Interviewer: This site mixes oily side chains with acids and lysines, so a binder must cover a hydrophobic surface while matching charges of both signs. It belongs to TFB5, a subunit of general transcription and DNA repair factor IIH, from Dothideomycetidae.

The target is: MPRAVAGVLVECDPSIKAILIKIDTEHNHDFIVEDIDDEHVLVKNMKQDELKRLLKEALKDTVKEPEEGSESD

The starting antibody Fv, numbered sequentially along each chain, is: VH: QVQLVQSGAEVKKPGASVKVSCKGSGYDFFQSSIHWVRQAPGQRLEWIGEIDPQLGETKYNQKFKGRVTLTVDISASTAYMELSSLRSEDTAVYYCARQKQWKLYTFDIWGQGTLVTVSS VL: DVVMTQSPLSLPVTPGEPASISCRSSQSLLNKLGLNLLNWYLQKPGQSPQLLIYGASKRASGVPDRFSGSGSGTDFTLKISRVEAEDVGVYYCMQGIQLPLTFGQGTKVEIK

Computed backbone of the complex, before any changes:
Amino acid sequence: MPRAVAGVLVECDPSIKAILIKIDTEHNHDFIVEDIDDEHVLVKNMKQDELKRLLKEALKDTVKEPEEGSESD
Amino acid sequence: QVQLVQSGAEVKKPGASVKVSCKGSGYDFFQSSIHWVRQAPGQRLEWIGEIDPQLGETKYNQKFKGRVTLTVDISASTAYMELSSLRSEDTAVYYCARQKQWKLYTFDIWGQGTLVTVSS
Amino acid sequence: DVVMTQSPLSLPVTPGEPASISCRSSQSLLNKLGLNLLNWYLQKPGQSPQLLIYGASKRASGVPDRFSGSGSGTDFTLKISRVEAEDVGVYYCMQGIQLPLTFGQGTKVEIK
Repeated sequence: MPRAVAGVLVECDPSIKAILIKIDTEHNHDFIVEDIDDEHVLVKNMKQDELKRLLKEALKDTVKEPEEGSESD
Repeated sequence: QVQLVQSGAEVKKPGASVKVSCKGSGYDFFQSSIHWVRQAPGQRLEWIGEIDPQLGETKYNQKFKGRVTLTVDISASTAYMELSSLRSEDTAVYYCARQKQWKLYTFDIWGQGTLVTVSS
Repeated sequence: DVVMTQSPLSLPVTPGEPASISCRSSQSLLNKLGLNLLNWYLQKPGQSPQLLIYGASKRASGVPDRFSGSGSGTDFTLKISRVEAEDVGVYYCMQGIQLPLTFGQGTKVEIK
């Protein structure tokens, strides 16, 4: 009888998935249970919050924000 | 079913404040950012800001600087938008929208909208 | 702010015919990861917006394959291969490359 794999199915863009795989590799495979297909990975249930934080840090330069202290749009 | 349900229509006088609620159900509210977008009559959609329930982070359109506050009540799975010092040009339908987790600024679920009317 | 410009603003169509909507941005929407941060939404009459296309070309869950998105950088197109009566409404493009997030003016598609 196959064992159920505990985790959260993540649907993401292939480019985002590549970043998640890189993060997982850099953290001794602590996050990803299974690489399913081009747009899906299975992430350890208790680790998704930390993975989200690390992804957000890796992406911080991909969305520009106006400089704080400006009074104009 | 995944859904966002907003509070009902509001009529306000200039200078007042309004607080619109957005209750999420059918998904883990903690995991996804909530965005607020408005649409004045005959106008395009306009982004107001976002709140990340997990990280506690907010980001605001500087157009609304000092007048908008976004909050969440995680135990109630509810986000709130408060807009103060209302003007007639703030008359609009206000939407909340969920950002799809693991996607960049992709709003896959929208609330039904809340009409806020500001008139003397 | 990034300015999003749609064309045409009004698009009367005959059912069964194709439709094409253009969206142009004042800045490139291509991020460092090779993603075009351009989404398309449809707002049907009396409804809230619904996601059609993300990443310029990816259909959202449940969106029929008659909808397709294309383009890169600053020029983007939404195509409907065969317009149906349920496709009427206002189509908006939105950029995600820079805050504040900004939308196009909208393109009203209606049956003539």

How do they meet?

Designer: All structures and binding effects here are computed, so they are plausible estimates rather than measurements. Heavy-chain W102 nestles among target V10, C12, L20, L51, K52 and L55. Acids in CDR-H2 pair with target K52 and K56, while light-chain L33 covers target I19 and T62.

Interviewer: What do heavy-chain F30→Y and T106→I do?

Designer: The modelled interaction gets stronger, and this candidate becomes the parent for further edits. In CDR-H1, Y30 rests against target D49, which phenylalanine only grazes. Position 106, in CDR-H3, has no lasting target contact either way.

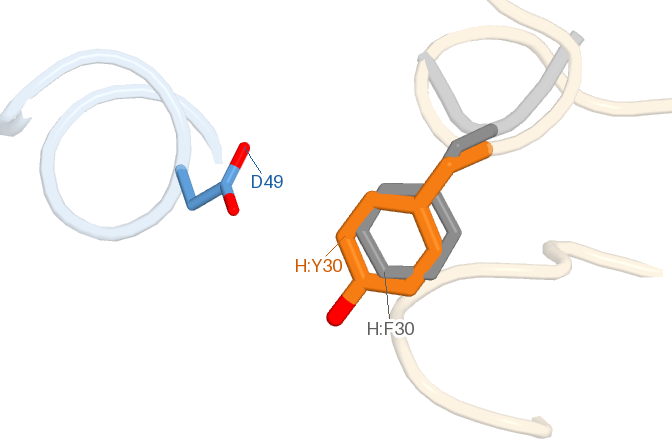
Heavy-chain F30→Y beside target D49, with the old side chain gray, the new orange and target residues blue. Each close-up shows one of several predicted models, with close polar atoms joined by dashes; a bond that most other predictions lack is treated as absent in the text.

Interviewer: And heavy-chain Q54→E with light-chain K58→Y?

Designer: That is computed to be unfavorable. In the parent, Q54 hydrogen-bonds to target D49 and K52, and K58 pairs with target D13 and E39. The candidate cannot be placed reliably, so repulsion from D49 and lost salt bridges are only possible explanations.

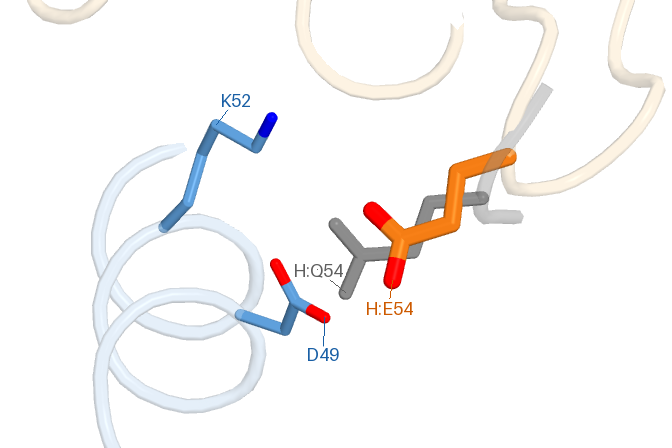
Heavy-chain Q54→E with target D49 and K52.

Interviewer: What about heavy-chain Y30→F alone?

Designer: The predicted interaction is essentially unchanged, and the parent stays. Contact with target D49 loosens without evident cost, suggesting that heavy-chain I106 supplies the earlier gain, though its contacts do not show how.

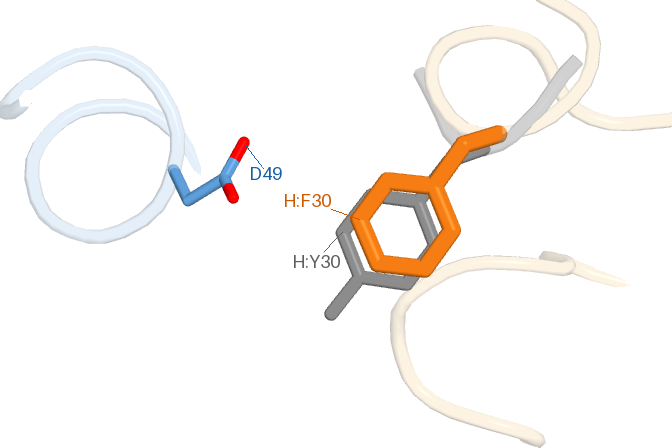
Heavy-chain Y30→F beside target D49.

Interviewer: Suppose heavy-chain Y30→F comes with light-chain L29→V?

Designer: The pair is computed to be neutral and is not kept. Here phenylalanine does lie against target D49, while neither residue at light-chain 29 engages the target.

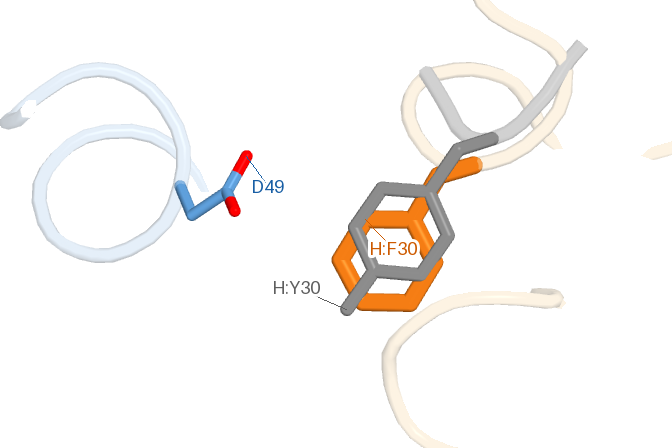
Heavy-chain Y30→F in this candidate, with target D49.

Interviewer: How do light-chain L33→I and I97→W fare?

Designer: The modelled interaction holds level, so the parent stands. I33 retains target I19 and T62 and adds a backbone hydrogen bond to S15. W97 keeps the backbone bond to target K64 and also leans on it. Extra contacts need not bring a gain.

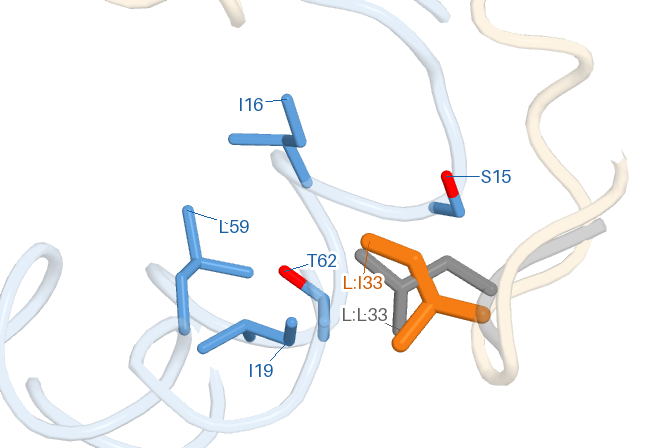
Light-chain L33→I among target S15, I19 and T62.

Interviewer: What about heavy-chain S32→H with light-chain A60→F?

Designer: They are computed to be favorable, and both enter the parent. S32 brushes target K52, whereas neither new residue steadily touches the target. Heavy-chain K103 regains target C12 and heavy-chain Q31 loses its bond to K52, which hardly explains the gain.

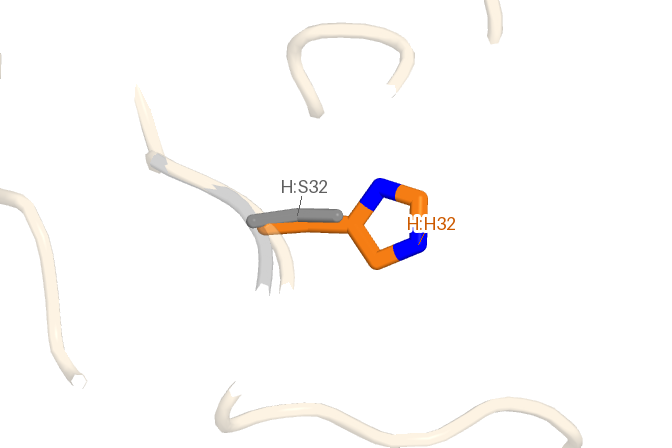
Heavy-chain S32→H, with no target residue near enough to draw.

Interviewer: And heavy-chain Q101→N with light-chain L37→K?

Designer: The modelled interaction gets weaker. The antibody shifts, with N101 settling against target E11 as heavy-chain K103 leaves it. K37 loses leucine's faint contact with target T62 and V63. Either edit could be responsible.

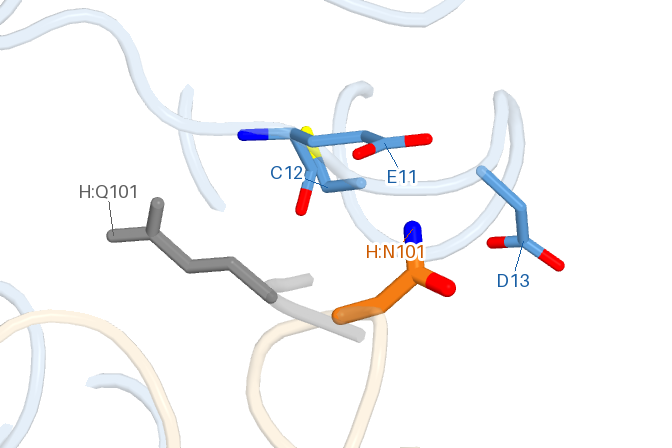
Heavy-chain Q101→N near target E11, C12 and D13, with the old binder overlaid on the new pose.

Interviewer: What happens with light-chain I97→V?

Designer: Predicted binding is about the same, so isoleucine stays. The hydrogen bond to target K64 joins the backbones, which probably explains why it survives with valine or tryptophan.

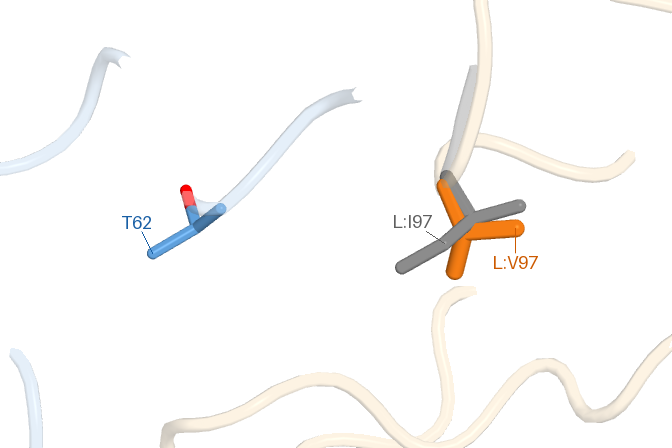
Light-chain I97→V near target T62.

Interviewer: And light-chain L99→E?

Designer: It is computed to be neutral and is not adopted. Leucine's backbone bond to target K64 and packing against E65 and P66 disappear. New contacts elsewhere, including light-chain K32 with target D61, may compensate.

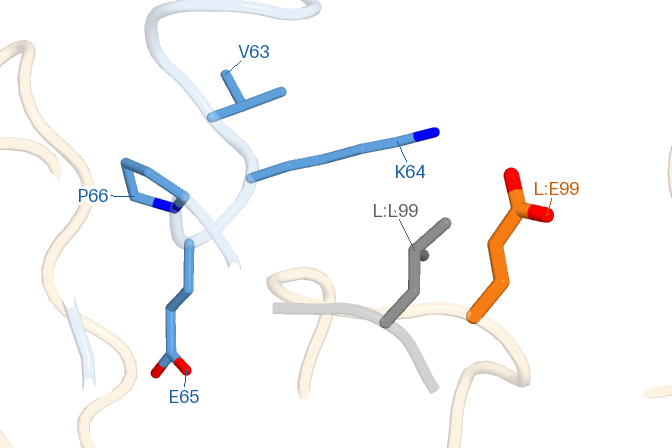
Light-chain L99→E alongside target V63 through P66.

Interviewer: Take heavy-chain K100→N with light-chain Q98→D.

Designer: The modelled interaction gets much weaker. In the parent, K100 forms a salt bridge with target E11, and Q98 lies against target K64. Losing that charge pair is a plausible cause, but no dependable arrangement emerges, and the edits cannot be separated.

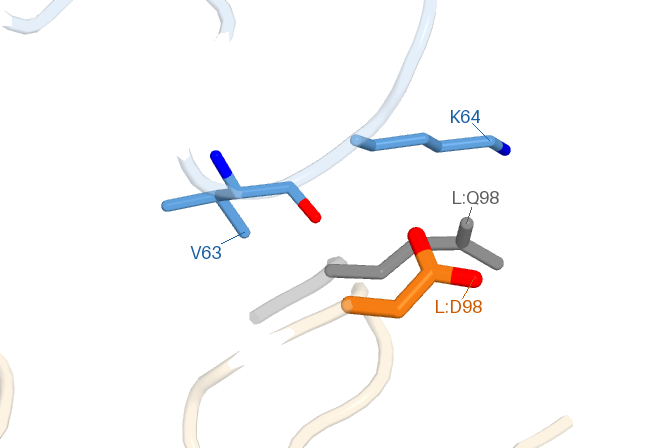
Light-chain Q98→D with target V63 and K64.

Interviewer: What of heavy-chain E57→Q with light-chain K58→Y?

Designer: This candidate is computed to be unfavorable. Neutral Q57 gives up the salt bridge to target K56. K58 only skims the target in this parent, and Y58 makes no steady contact. That points toward E57, although both candidates carrying Y58 fall behind.

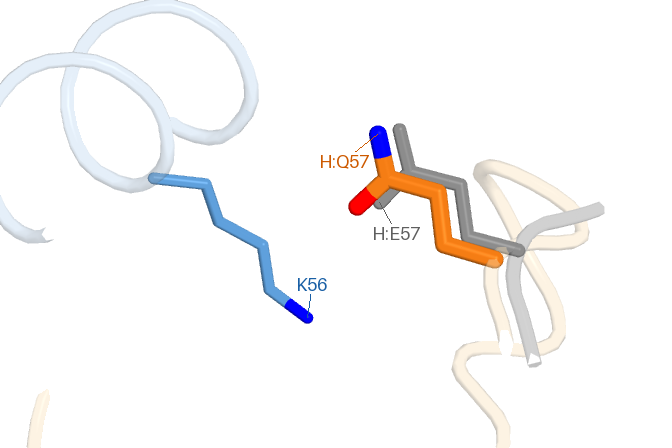
Heavy-chain E57→Q beside target K56.

Interviewer: How about heavy-chain L55→Y and L104→W?

Designer: Together they weaken the modelled interaction. Y55 trades target K56 for R53. W104 spreads beyond target I16 to L59, T62 and V63, while light-chain L33 loses T62. The larger rings may crowd their neighbors.

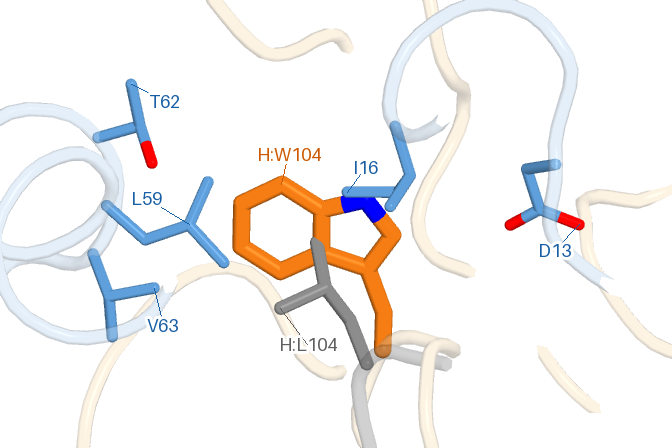
Heavy-chain L104→W among target I16, L59, T62 and V63.

Interviewer: And heavy-chain Y30→V with light-chain L33→F?

Designer: The computed effect is unfavorable. F33 adds target L59, but V30 no longer reaches target D49, and heavy-chain D52 loses its salt bridge to target K52. Position 30 may need a ring, or position 33 may prefer an aliphatic side chain.

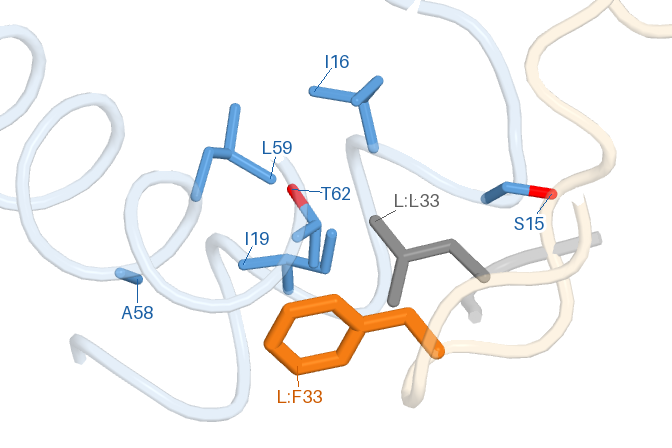
Light-chain L33→F among target I19, L59 and T62.

Interviewer: What does heavy-chain K103→G do?

Designer: The modelled interaction gets much stronger, and glycine joins the parent. Lysine touches target E11 and C12 and pairs with D13, whereas glycine merely grazes I16, L55 and L59. Meanwhile, heavy-chain Y30 reaches target Q48, and heavy-chain Q31 gains hydrogen bonds to target L9 and K52. Glycine's small size and flexibility perhaps let the loops seat better, outweighing a salt bridge.

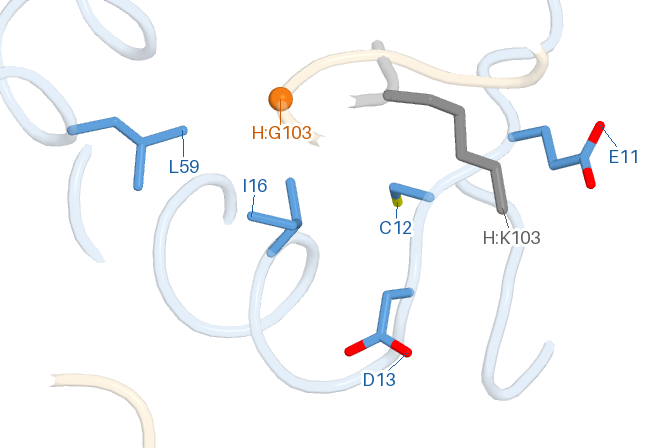
Heavy-chain K103→G near target E11, C12, D13, I16 and L59.

Interviewer: And heavy-chain G103→Q with light-chain L99→A?

Designer: That is computed to be strongly unfavorable. Q103 engages target C12 and D13, while heavy-chain Q31 loses its bonds to target L9 and K52. A99 rests on target P66, which leucine only brushes here. Since light-chain 99 tolerates glutamate in an earlier parent, renewed bulk at heavy-chain 103 is the likelier cause.

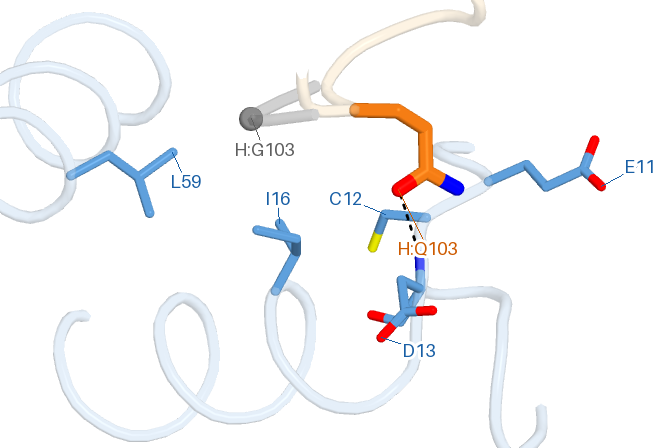
Heavy-chain G103→Q near target E11, C12 and D13.

Interviewer: What about heavy-chain Q31→E and L104→G?

Designer: The modelled interaction gets far weaker. E31 pairs with target K52, but loses V8 and L9 and sits near the like-charged D49. G104 gives up packing against target D13 and I16, and the antibody shifts. Repulsion and lost packing may both contribute.

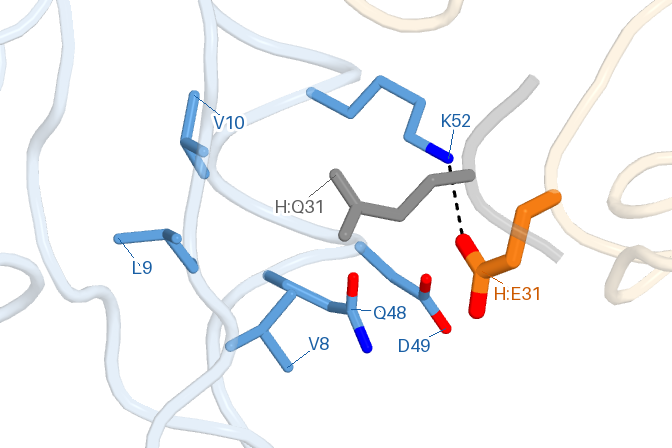
Heavy-chain Q31→E among target V8, L9, D49 and K52.

Interviewer: Which design comes out best?

Designer: The one carrying heavy-chain F30→Y, S32→H, K103→G and T106→I, plus light-chain A60→F. Its interface is confidently modelled, and its predicted interaction is much stronger than at the start.

Its sequence is: VH: QVQLVQSGAEVKKPGASVKVSCKGSGYDFYQHSIHWVRQAPGQRLEWIGEIDPQLGETKYNQKFKGRVTLTVDISASTAYMELSSLRSEDTAVYYCARQKQWGLYIFDIWGQGTLVTVSS VL: DVVMTQSPLSLPVTPGEPASISCRSSQSLLNKLGLNLLNWYLQKPGQSPQLLIYGASKRFSGVPDRFSGSGSGTDFTLKISRVEAEDVGVYYCMQGIQLPLTFGQGTKVEIK

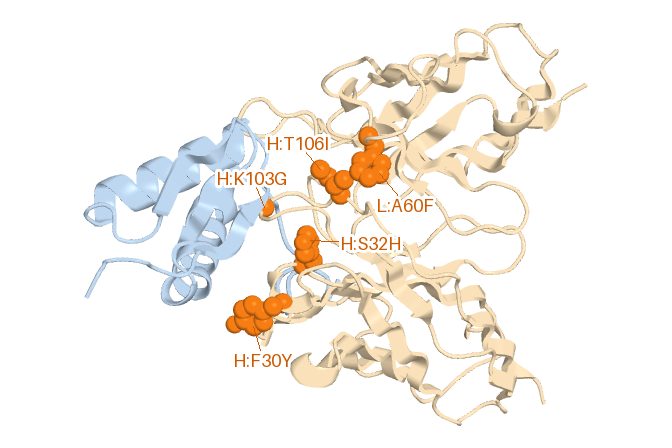
The final complex, with the target pale blue, the binder pale orange and changed side chains as orange spheres.

Interviewer: So what does this target want from a binder?

Designer: The predictions favor a CDR-H3 with glycine at heavy-chain 103, between hydrophobic residues. Heavy-chain W102 covers the patch around target V10, L20 and L55, though no edit tests it, and heavy-chain L104 meets target I16. An aromatic at heavy-chain 30 and leucine or isoleucine at light-chain 33 extend the packing.

Around this core, they favor matched charges: heavy-chain D52 and E57 facing target K52 and K56, and heavy-chain K100 facing target E11. Neutral hydrogen bonders suit heavy-chain 31 and 54, while light-chain 97 and 99 appear tolerant.

The clearest thing to avoid is a long side chain at heavy-chain 103. Less certainly, because those edits come in pairs, the predictions disfavor acids near target D49, neutralizing heavy-chain 57 or 100, large rings at heavy-chain 55 and 104, and stripping the side chain from 104.